The target is the head-to-tail stopper.

Target sequence: MNLMTEPIGLKTRGAPVDGEFDDYGNQVYGSDIVSVRYGWYEPRSSGEDTSAKDQQVYGYWVVLPLDAPIAGADAVVLFGTVGDDGQMVGGEHYKVVGQPGRQPAGFLVPGFIKAAVERVTG

Starting minibinder sequence: SLKVLEELAVEEVRKAGREDLVEAVRKGFDRIIDYGEKENYSRLFMYEHLDKVAERVANIARKGEPIEKVEEVQRKAYEEVESAVEKYKSQ

Folding the sequences together gives this model.
């Protein structure tokens, strides 16, 4: 399906740093990894007119391949760029709202994950 | 694009030997697609609606059922999209 052309970042913790623990005894982890999967997204509807230009987009529907590791992701990253190593650089961070839906393959449409995401303010 | 689903549905009808249904399928899909695009409806939900219509039309073709069943299925699908668009815009 040619609709999955937008790079979408999936942010996860890096690998544990062997032998390093914080002051509370918790494992220290390496830098976050923003892996890229190709999908698409669209603004989630609101009760307001879509032509309102000063309206901040509150959230998105994000569509990803069924094998995308969204369940382990701390954030979904939109509007970044794919760097030389294949990871996403920059972009805006969104949290997944609720549980992602998994749509099985239909008659002509392949299966996909659909997730509601919203802006992380902090 | 959504037109890809229309062409795939037409291909399924042709594989079933039902060239007589092709024009009706194109007209029905075009009407639904044009309405959804005119109303700026969600592409995600449009794919879901059209996939169901494609399956029902392909089944009609494979079972040798009359063209009126295609027209009925597509009319009902248009009404479902129309209702969904109204709900979508009221949010």
């Amino acid at each position: 399906m040619n609709l999955m052309t937008e790079p979408i970042g999936l942010k996860t913790r890096g690998a544990p740093v062997d032998g390093e623990f914080d002051d509370y005894g918790n494992q220290v982890y390496g830098s976050d990894i923003v892996s890229v999967r190709y999908g698409w997204y669209e603004p989630r509807s609101s009760g307001e007119d879509t032509s309102a230009k000063d309206q901040q987009v509150y959230g998105y529907w994000v569509v990803l391949p069924l094998d995308a590791p969204i369940a382990g992701a701390d954030a979904v990253v939109l509007f970044g760029t794919v760097g030389d190593d294949g990871q996403m650089v920059g972009g805006e961070h969104y949290k997944v709202v609720g549980q992602p839906g998994r749509q099985p393959a239909g008659f002509l449409v392949p299966g996909f994950i659909k997730a509601a995401v919203e802006r992380v303010t902090g | 694009s959504l037109k890809v689903l229309e062409e795939l549905a037409v291909e399924e009808v042709r594989k079933a030997g039902r060239e007589d249904l092709v024009e009706a399928v194109r007209k029905g899909f075009d009407r639904i697609i044009d309405y959804g695009e005119k109303e700026n409806y969600s592409r995600l939900f449009m794919y879901e609606h059209l996939d169901k219509v494609a399956e029902r039309v392909a089944n009609i073709a494979r079972k040798g059922e009359p063209i009126e069943k295609v027209e009925e299925v597509q009319r009902k699908a248009y009404e479902e999209v129309e209702s969904a668009v109204e709900k979508y815009k009221s949010q």

None of these binders has been made or tested, so every structure and every effect on binding is a prediction.

## Variant 1: E55Q

With the binder mutation E55Q, predicted affinity roughly equals that of the starting design. Position 55, on helix 3, rests against target F107 whether it is glutamate or glutamine. The two side chains have nearly the same shape, so the contact probably owes little to the charge. The starting sequence remains the working design.

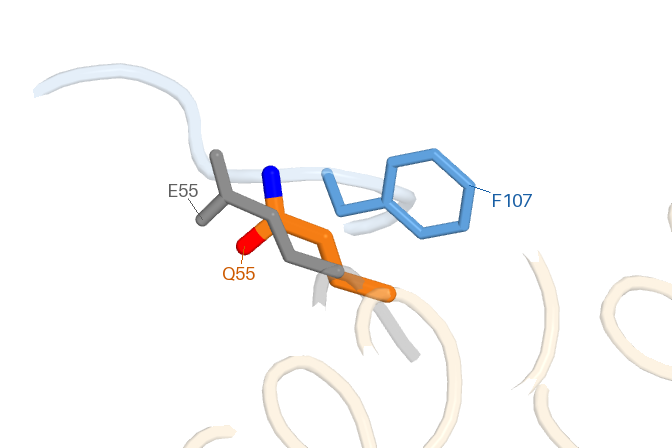
E55Q beside target F107, with the old side chain in gray, the new one in orange and the target in blue. In every panel, a dashed line is a polar contact in that particular model; some don't hold up in repeat predictions, and the text doesn't count them.

## Variant 2: E48N

E48N is predicted to make the binder superior to the working design. On helix 3, E48 forms a salt bridge with target K114, whereas the shorter, neutral asparagine hydrogen-bonds to target Q103. Binder Y47 also gains contacts with target V109 and F112. A carboxylate is costly to strip of water, and the salt bridge may not repay that cost, though the added packing could matter too. E48N is carried forward.

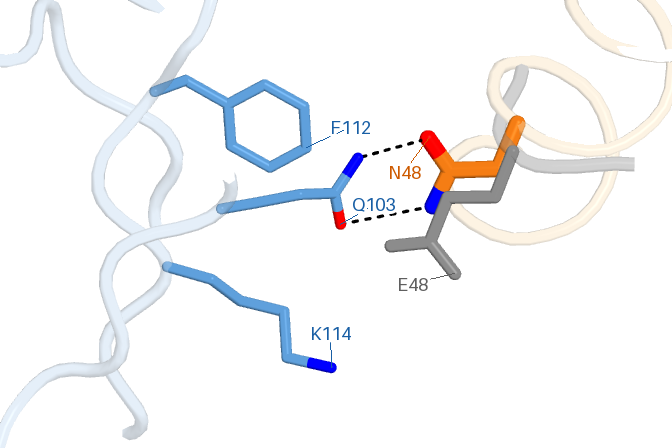
E48N with target Q103, F112 and K114.

## Variant 3: A58V/Y88L

Modelled binding after A58V/Y88L is stronger. On helix 3, valine keeps alanine's contact with target F107 and offers the ring more nonpolar surface, while binder E12 and R62 lose touch with it. On helix 4, Y88 only grazes target S46, whereas leucine settles against target G47. Either change could help, and since they arrive together, neither can take the credit. Both enter the working design.

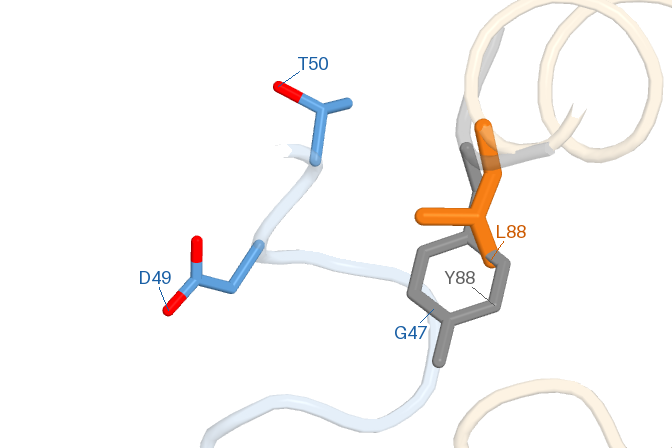
Y88L near target G47, D49 and T50, with the old binder superimposed on the new pose.

## Variant 4: L88E

The L88E variant comes out near parity in predicted affinity. Glutamate gives up leucine's contact with target G47 and finds no lasting replacement, so that contact seems to be worth little. This hints that the previous gain comes from V58 or from removing the tyrosine, without settling which. The working design keeps L88.

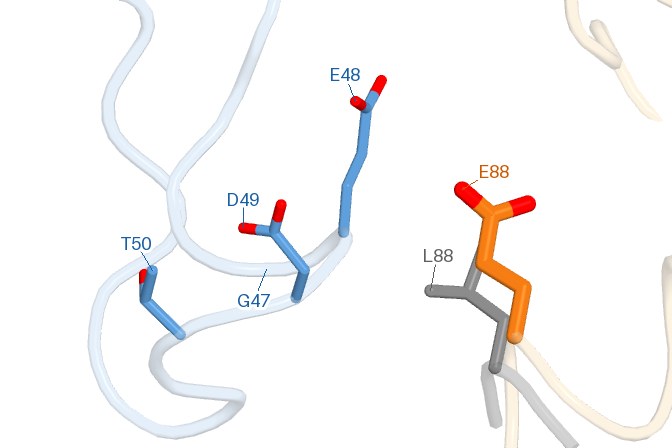
L88E with target G47, E48, D49 and T50.

## Variant 5: R43H

The computed affinity with R43H trails that of the working design. R43, at the start of helix 3, lies against target W40 and makes a backbone hydrogen bond to target E42. Histidine preserves the hydrogen bond but loses the tryptophan contact. Arginine's length and flat, positively charged tip suit an indole ring, and histidine probably cannot supply that combination. R43 stays.

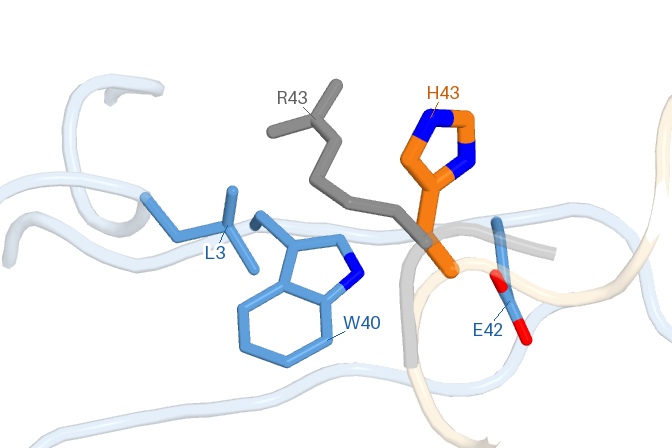
R43H with target L3, W40 and E42.

## Variant 6: E7R

For binding the target, E7R is expected to leave the binder on par with the working design. Neither glutamate nor arginine at this helix 1 position holds a contact with the target, which probably explains why even a charge reversal passes unnoticed. The mutation is not kept.

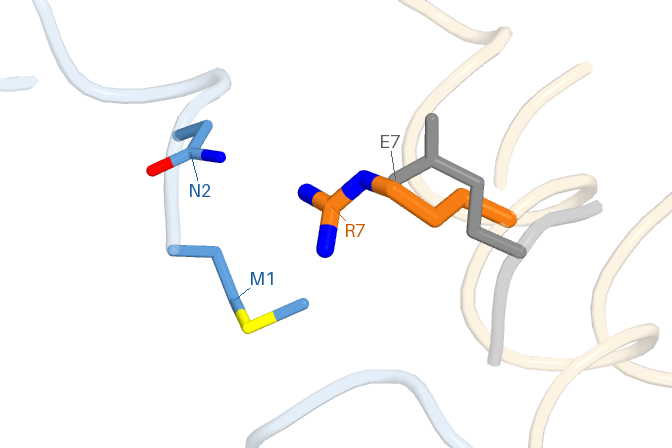
E7R with target M1 and N2.

## Variant 7: L5G

Predicted binding after L5G is far weaker. L5 reaches from helix 1 to target V109, while glycine manages only a glancing touch on target L108. Removing the side chain takes hydrophobic cover away from this target loop, and glycine may also loosen the helix that presents it. The working design retains L5.

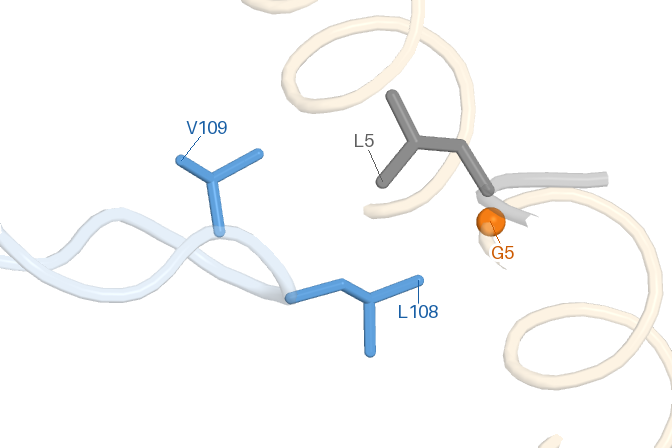
L5G opposite target L108 and V109.

## Variant 8: S42M

The S42M variant brings a predicted loss of affinity. Binder S42 sits in the loop just before helix 3 and hydrogen-bonds to target E42. Methionine has no hydroxyl to offer and merely brushes that glutamate. The likely cost is the loss of a small polar partner for an acidic residue, and serine is retained.

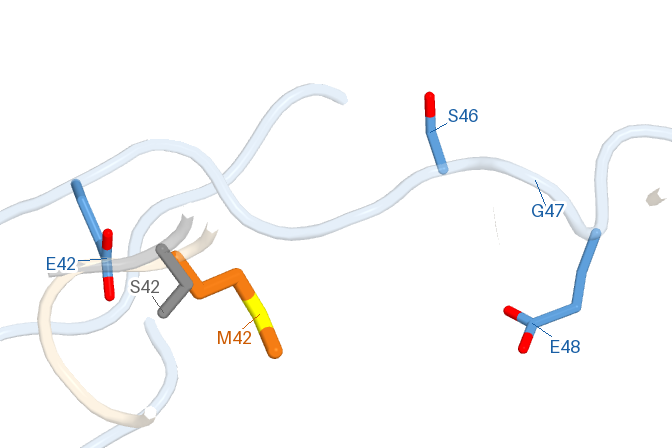
S42M with target E42, S46, G47 and E48.

## Variant 9: R43W

The affinity predicted for R43W falls short of the working design's. Tryptophan preserves both the contact with target W40 and the backbone hydrogen bond to target E42. Elsewhere, binder V4 picks up target L3, and binder L44 picks up target V63. The contacts therefore do not explain the loss, although arginine's charge or flexibility may be what is missing. The mutation is dropped.

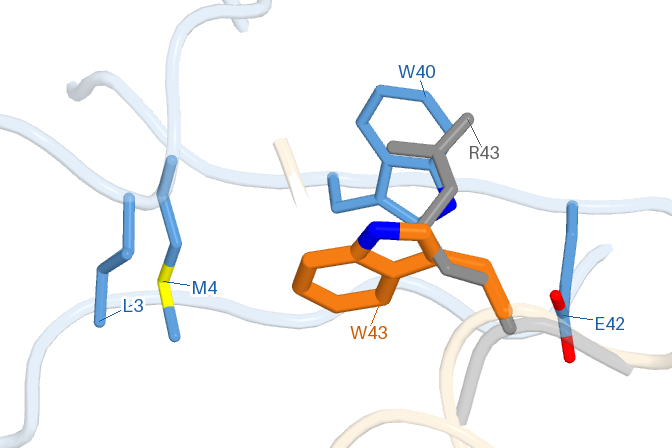
R43W among target L3, M4, W40 and E42.

## Variant 10: D51V

D51V is predicted to make the binder far inferior to the working design. From the middle of helix 3, D51 nestles against target G106, F107 and V109 and hydrogen-bonds to the backbone of target F107, L108 and V109. A carboxylate is well suited to gathering the backbone amides of a loop in this way.

Valine cannot accept those bonds and touches only target V109. Binder L5 and Y47 lose target V109, and binder A54 loses target F107, although binder E55 gains target L108. The aspartate thus appears to position the loop for the surrounding hydrophobic contacts. D51 stays.

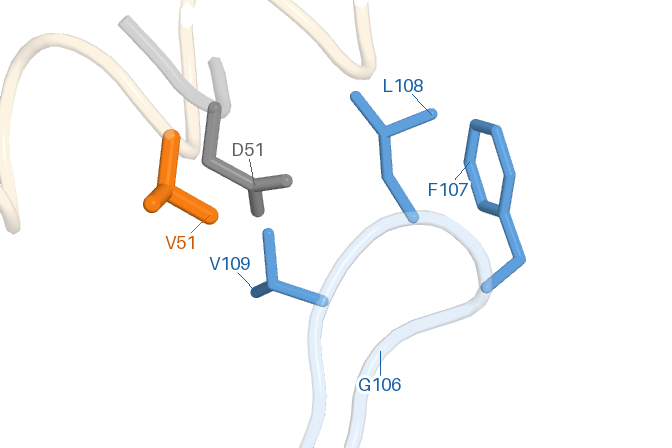
D51V with target G106, F107, L108 and V109.

## Variant 11: R43F

Computed binding after R43F is weaker. Phenylalanine keeps the contact with target W40 and the backbone bond to target E42, and it adds target L3. Binder L5 and L44 gain target L108 and V63 respectively, while binder Y47 loses target F112. With histidine, tryptophan and phenylalanine all behind arginine, the site seems to prefer a long cationic side chain to a ring, even one that reaches target W40. R43 is kept.

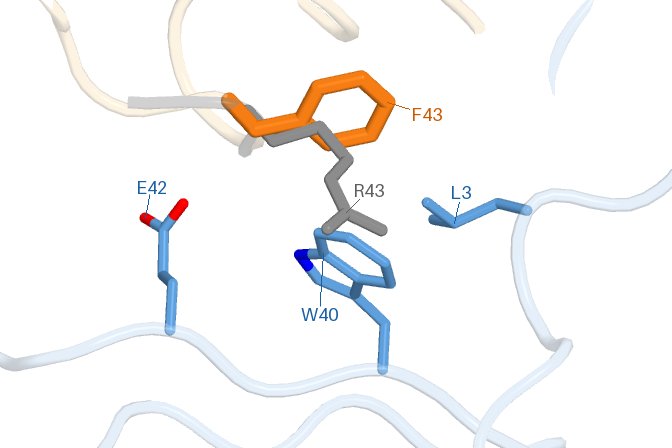
R43F beside target L3, W40 and E42.

## Variant 12: Y47V

The Y47V variant yields a predicted gain in affinity. On helix 3, Y47 contacts a hydrophobic patch formed by target L3, W40, V109 and F112. Valine lets go of F112 but holds the rest, and binder R43 now hydrogen-bonds to the backbone of target L3. The smaller side chain plausibly lets the target's N-terminal segment settle within reach of the arginine. Y47V joins E48N/A58V/Y88L in the working design.

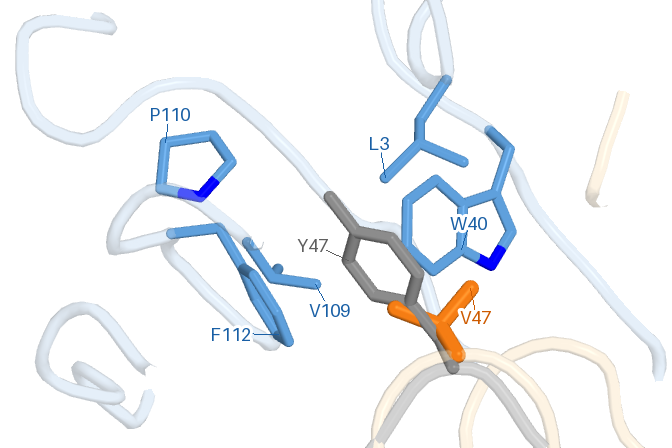
Y47V with target L3, W40, V109, P110 and F112.

## Variant 13: D51W

The expected affinity with D51W lies far below that of the working design. The binder can no longer be placed reliably on the target, so there are no new contacts to interpret. Tryptophan cannot reproduce the aspartate's hydrogen bonds to the backbone of target F107, L108 and V109, and it is probably too large for the space. As with valine, losing the carboxylate is a likely cause. D51 is retained.

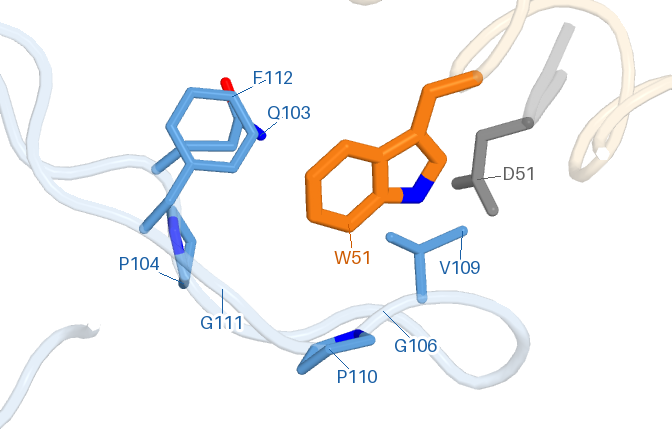
D51W with target Q103, P104, G106, V109, P110, G111 and F112.

## Variant 14: L5I/E55D

In predicted binding, L5I/E55D leaves the binder about level with the working design. On helix 1, L5 now touches target L3 and V109, and isoleucine keeps only V109. On helix 3, aspartate meets target F107 as glutamate does. Both conservative changes seem tolerated, although opposing effects could cancel. Set beside L5G, this suggests that position 5 mainly needs an aliphatic side chain that reaches target V109. Neither mutation is adopted.

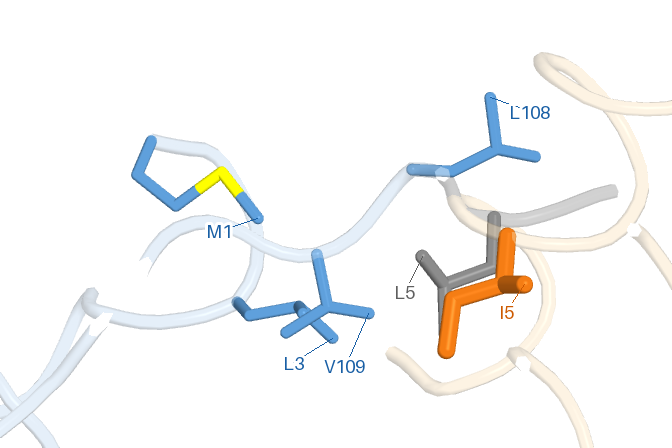
L5I with target M1, L3, L108 and V109.

## Variant 15: Q91M

Modelled binding after Q91M is about the same. The binder's C-terminal glutamine only skims target T50, and methionine makes no persistent contact. A chain end this loosely engaged probably has little to gain from a more hydrophobic side chain. The working design is unchanged.

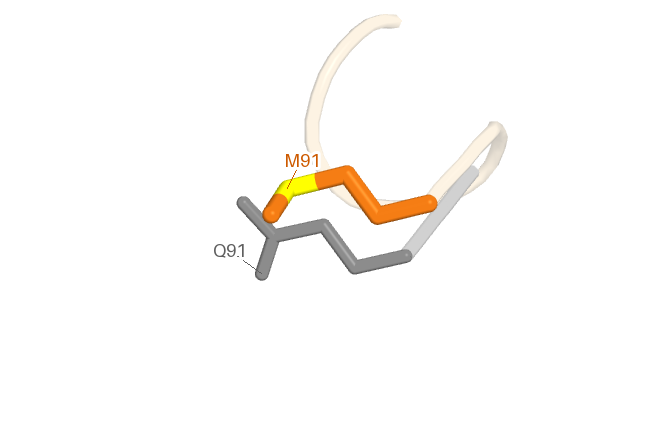
Q91M, with no target residue near enough to be shown.

## Variant 16: E12V

The E12V variant gives approximate parity in computed affinity. E12, on helix 1, makes only marginal contact with target L108, and valine has no stable partner. Although the nearby target surface is hydrophobic, valine is presumably too short to take advantage of it. E12 remains.

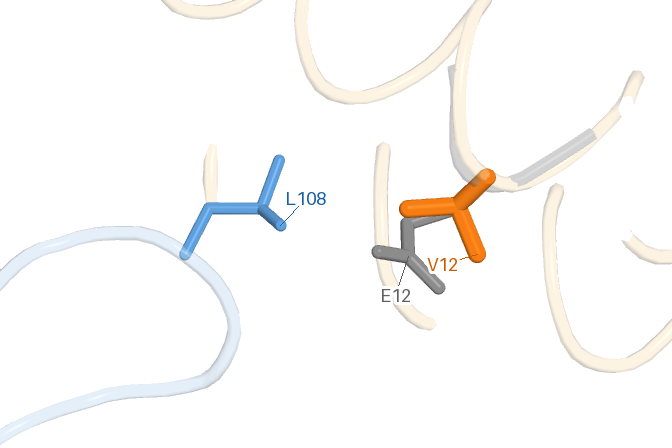
E12V near target L108.

## Variant 17: S1V/N48T

The predicted affinity with S1V/N48T trails the working design's by a wide margin. At the binder's N-terminus, serine lightly touches target N2 and L3, whereas valine sits against target L3 and W40. On helix 3, threonine still hydrogen-bonds to target Q103, as asparagine does.

Neither local change looks harmful, but binder R43 loses its bond to the backbone of target L3, and binder L5 replaces binder L8 against target L108. Valine may crowd the arginine's site, or the β-branched threonine may shift helix 3; the pair does not separate these possibilities. Both mutations are discarded.

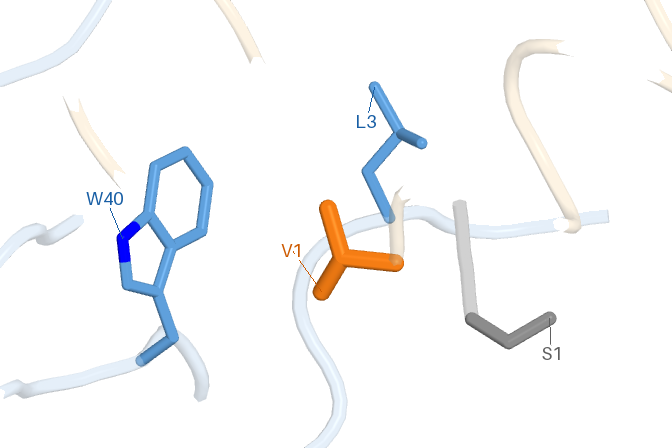
S1V beside target L3 and W40.

## Variant 18: V47R

V47R is expected to make a much poorer binder than the working design. Arginine still contacts target L3 and W40 but loses target V109. Binder R43 also loses its hydrogen bond to the backbone of target L3, while binder L5 gains target L108. A long, charged side chain is probably costly to bury in this hydrophobic patch, especially one helical turn from another arginine. V47 stays.

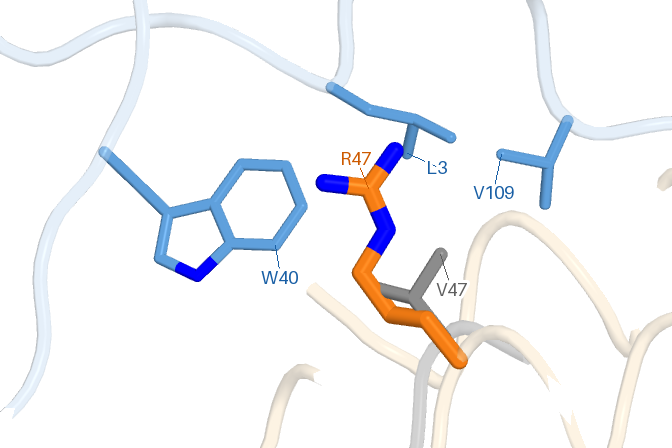
V47R with target L3, W40 and V109.

## Variant 19: V47I

Predicted binding after V47I is weaker. Isoleucine maintains the contacts with target W40 and V109 but loses target L3, and the bond from binder R43 to that residue's backbone disappears again. The bond is absent with tyrosine, arginine and isoleucine alike, which suggests a size limit that even one extra methylene exceeds. The working design keeps V47.

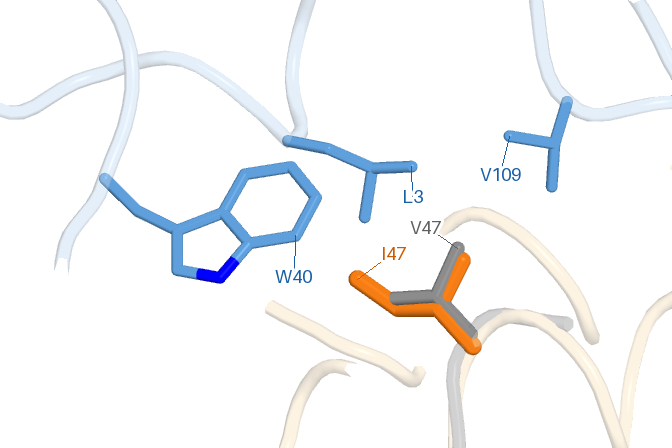
V47I among target L3, W40 and V109.

## The final design

The best design overall is variant 12, which carries Y47V/E48N/A58V/Y88L. It is predicted to bind far better than the start, and its interface is modelled with confidence.

Final sequence: SLKVLEELAVEEVRKAGREDLVEAVRKGFDRIIDYGEKENYSRLFMVNHLDKVAERVVNIARKGEPIEKVEEVQRKAYEEVESAVEKLKSQ

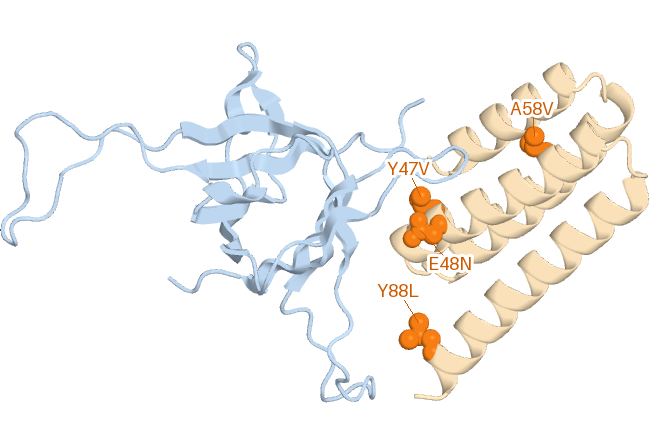
The whole final complex, with the target in pale blue, the binder in pale orange and the side chains that differ from the start as orange spheres.

## What this target wants

The predictions favor an interface carried by helix 3, with aspartate at binder position 51 to engage the backbone of target F107, L108 and V109. Around it they favor nonpolar cover for the same loop, supplied by binder L5, L8, A54 and V58, although the benefit of V58 is never isolated. Position 5 appears to need a substantial aliphatic side chain, leucine or probably isoleucine.

Near target L3 and W40, the preferred binder residues are a compact valine at 47 and arginine at 43. In the final model, that arginine lies against target W40, bonds to the backbone of target L3 and forms a salt bridge with target E6. Binder L44, never varied here, covers target W40, V63 and F112. Small, neutral polar residues suit the flanking sites, with binder S42 facing target E42 and binder N48 facing target Q103.

The predictions argue against hydrophobic replacements at binder positions 51 and 42, glycine at 5, rings at 43, larger or charged residues at 47, glutamate at 48 and the S1V/N48T combination. The single mutations tried at 7, 12, 55, 88 and 91 make little predicted difference, so those positions appear to offer the most freedom.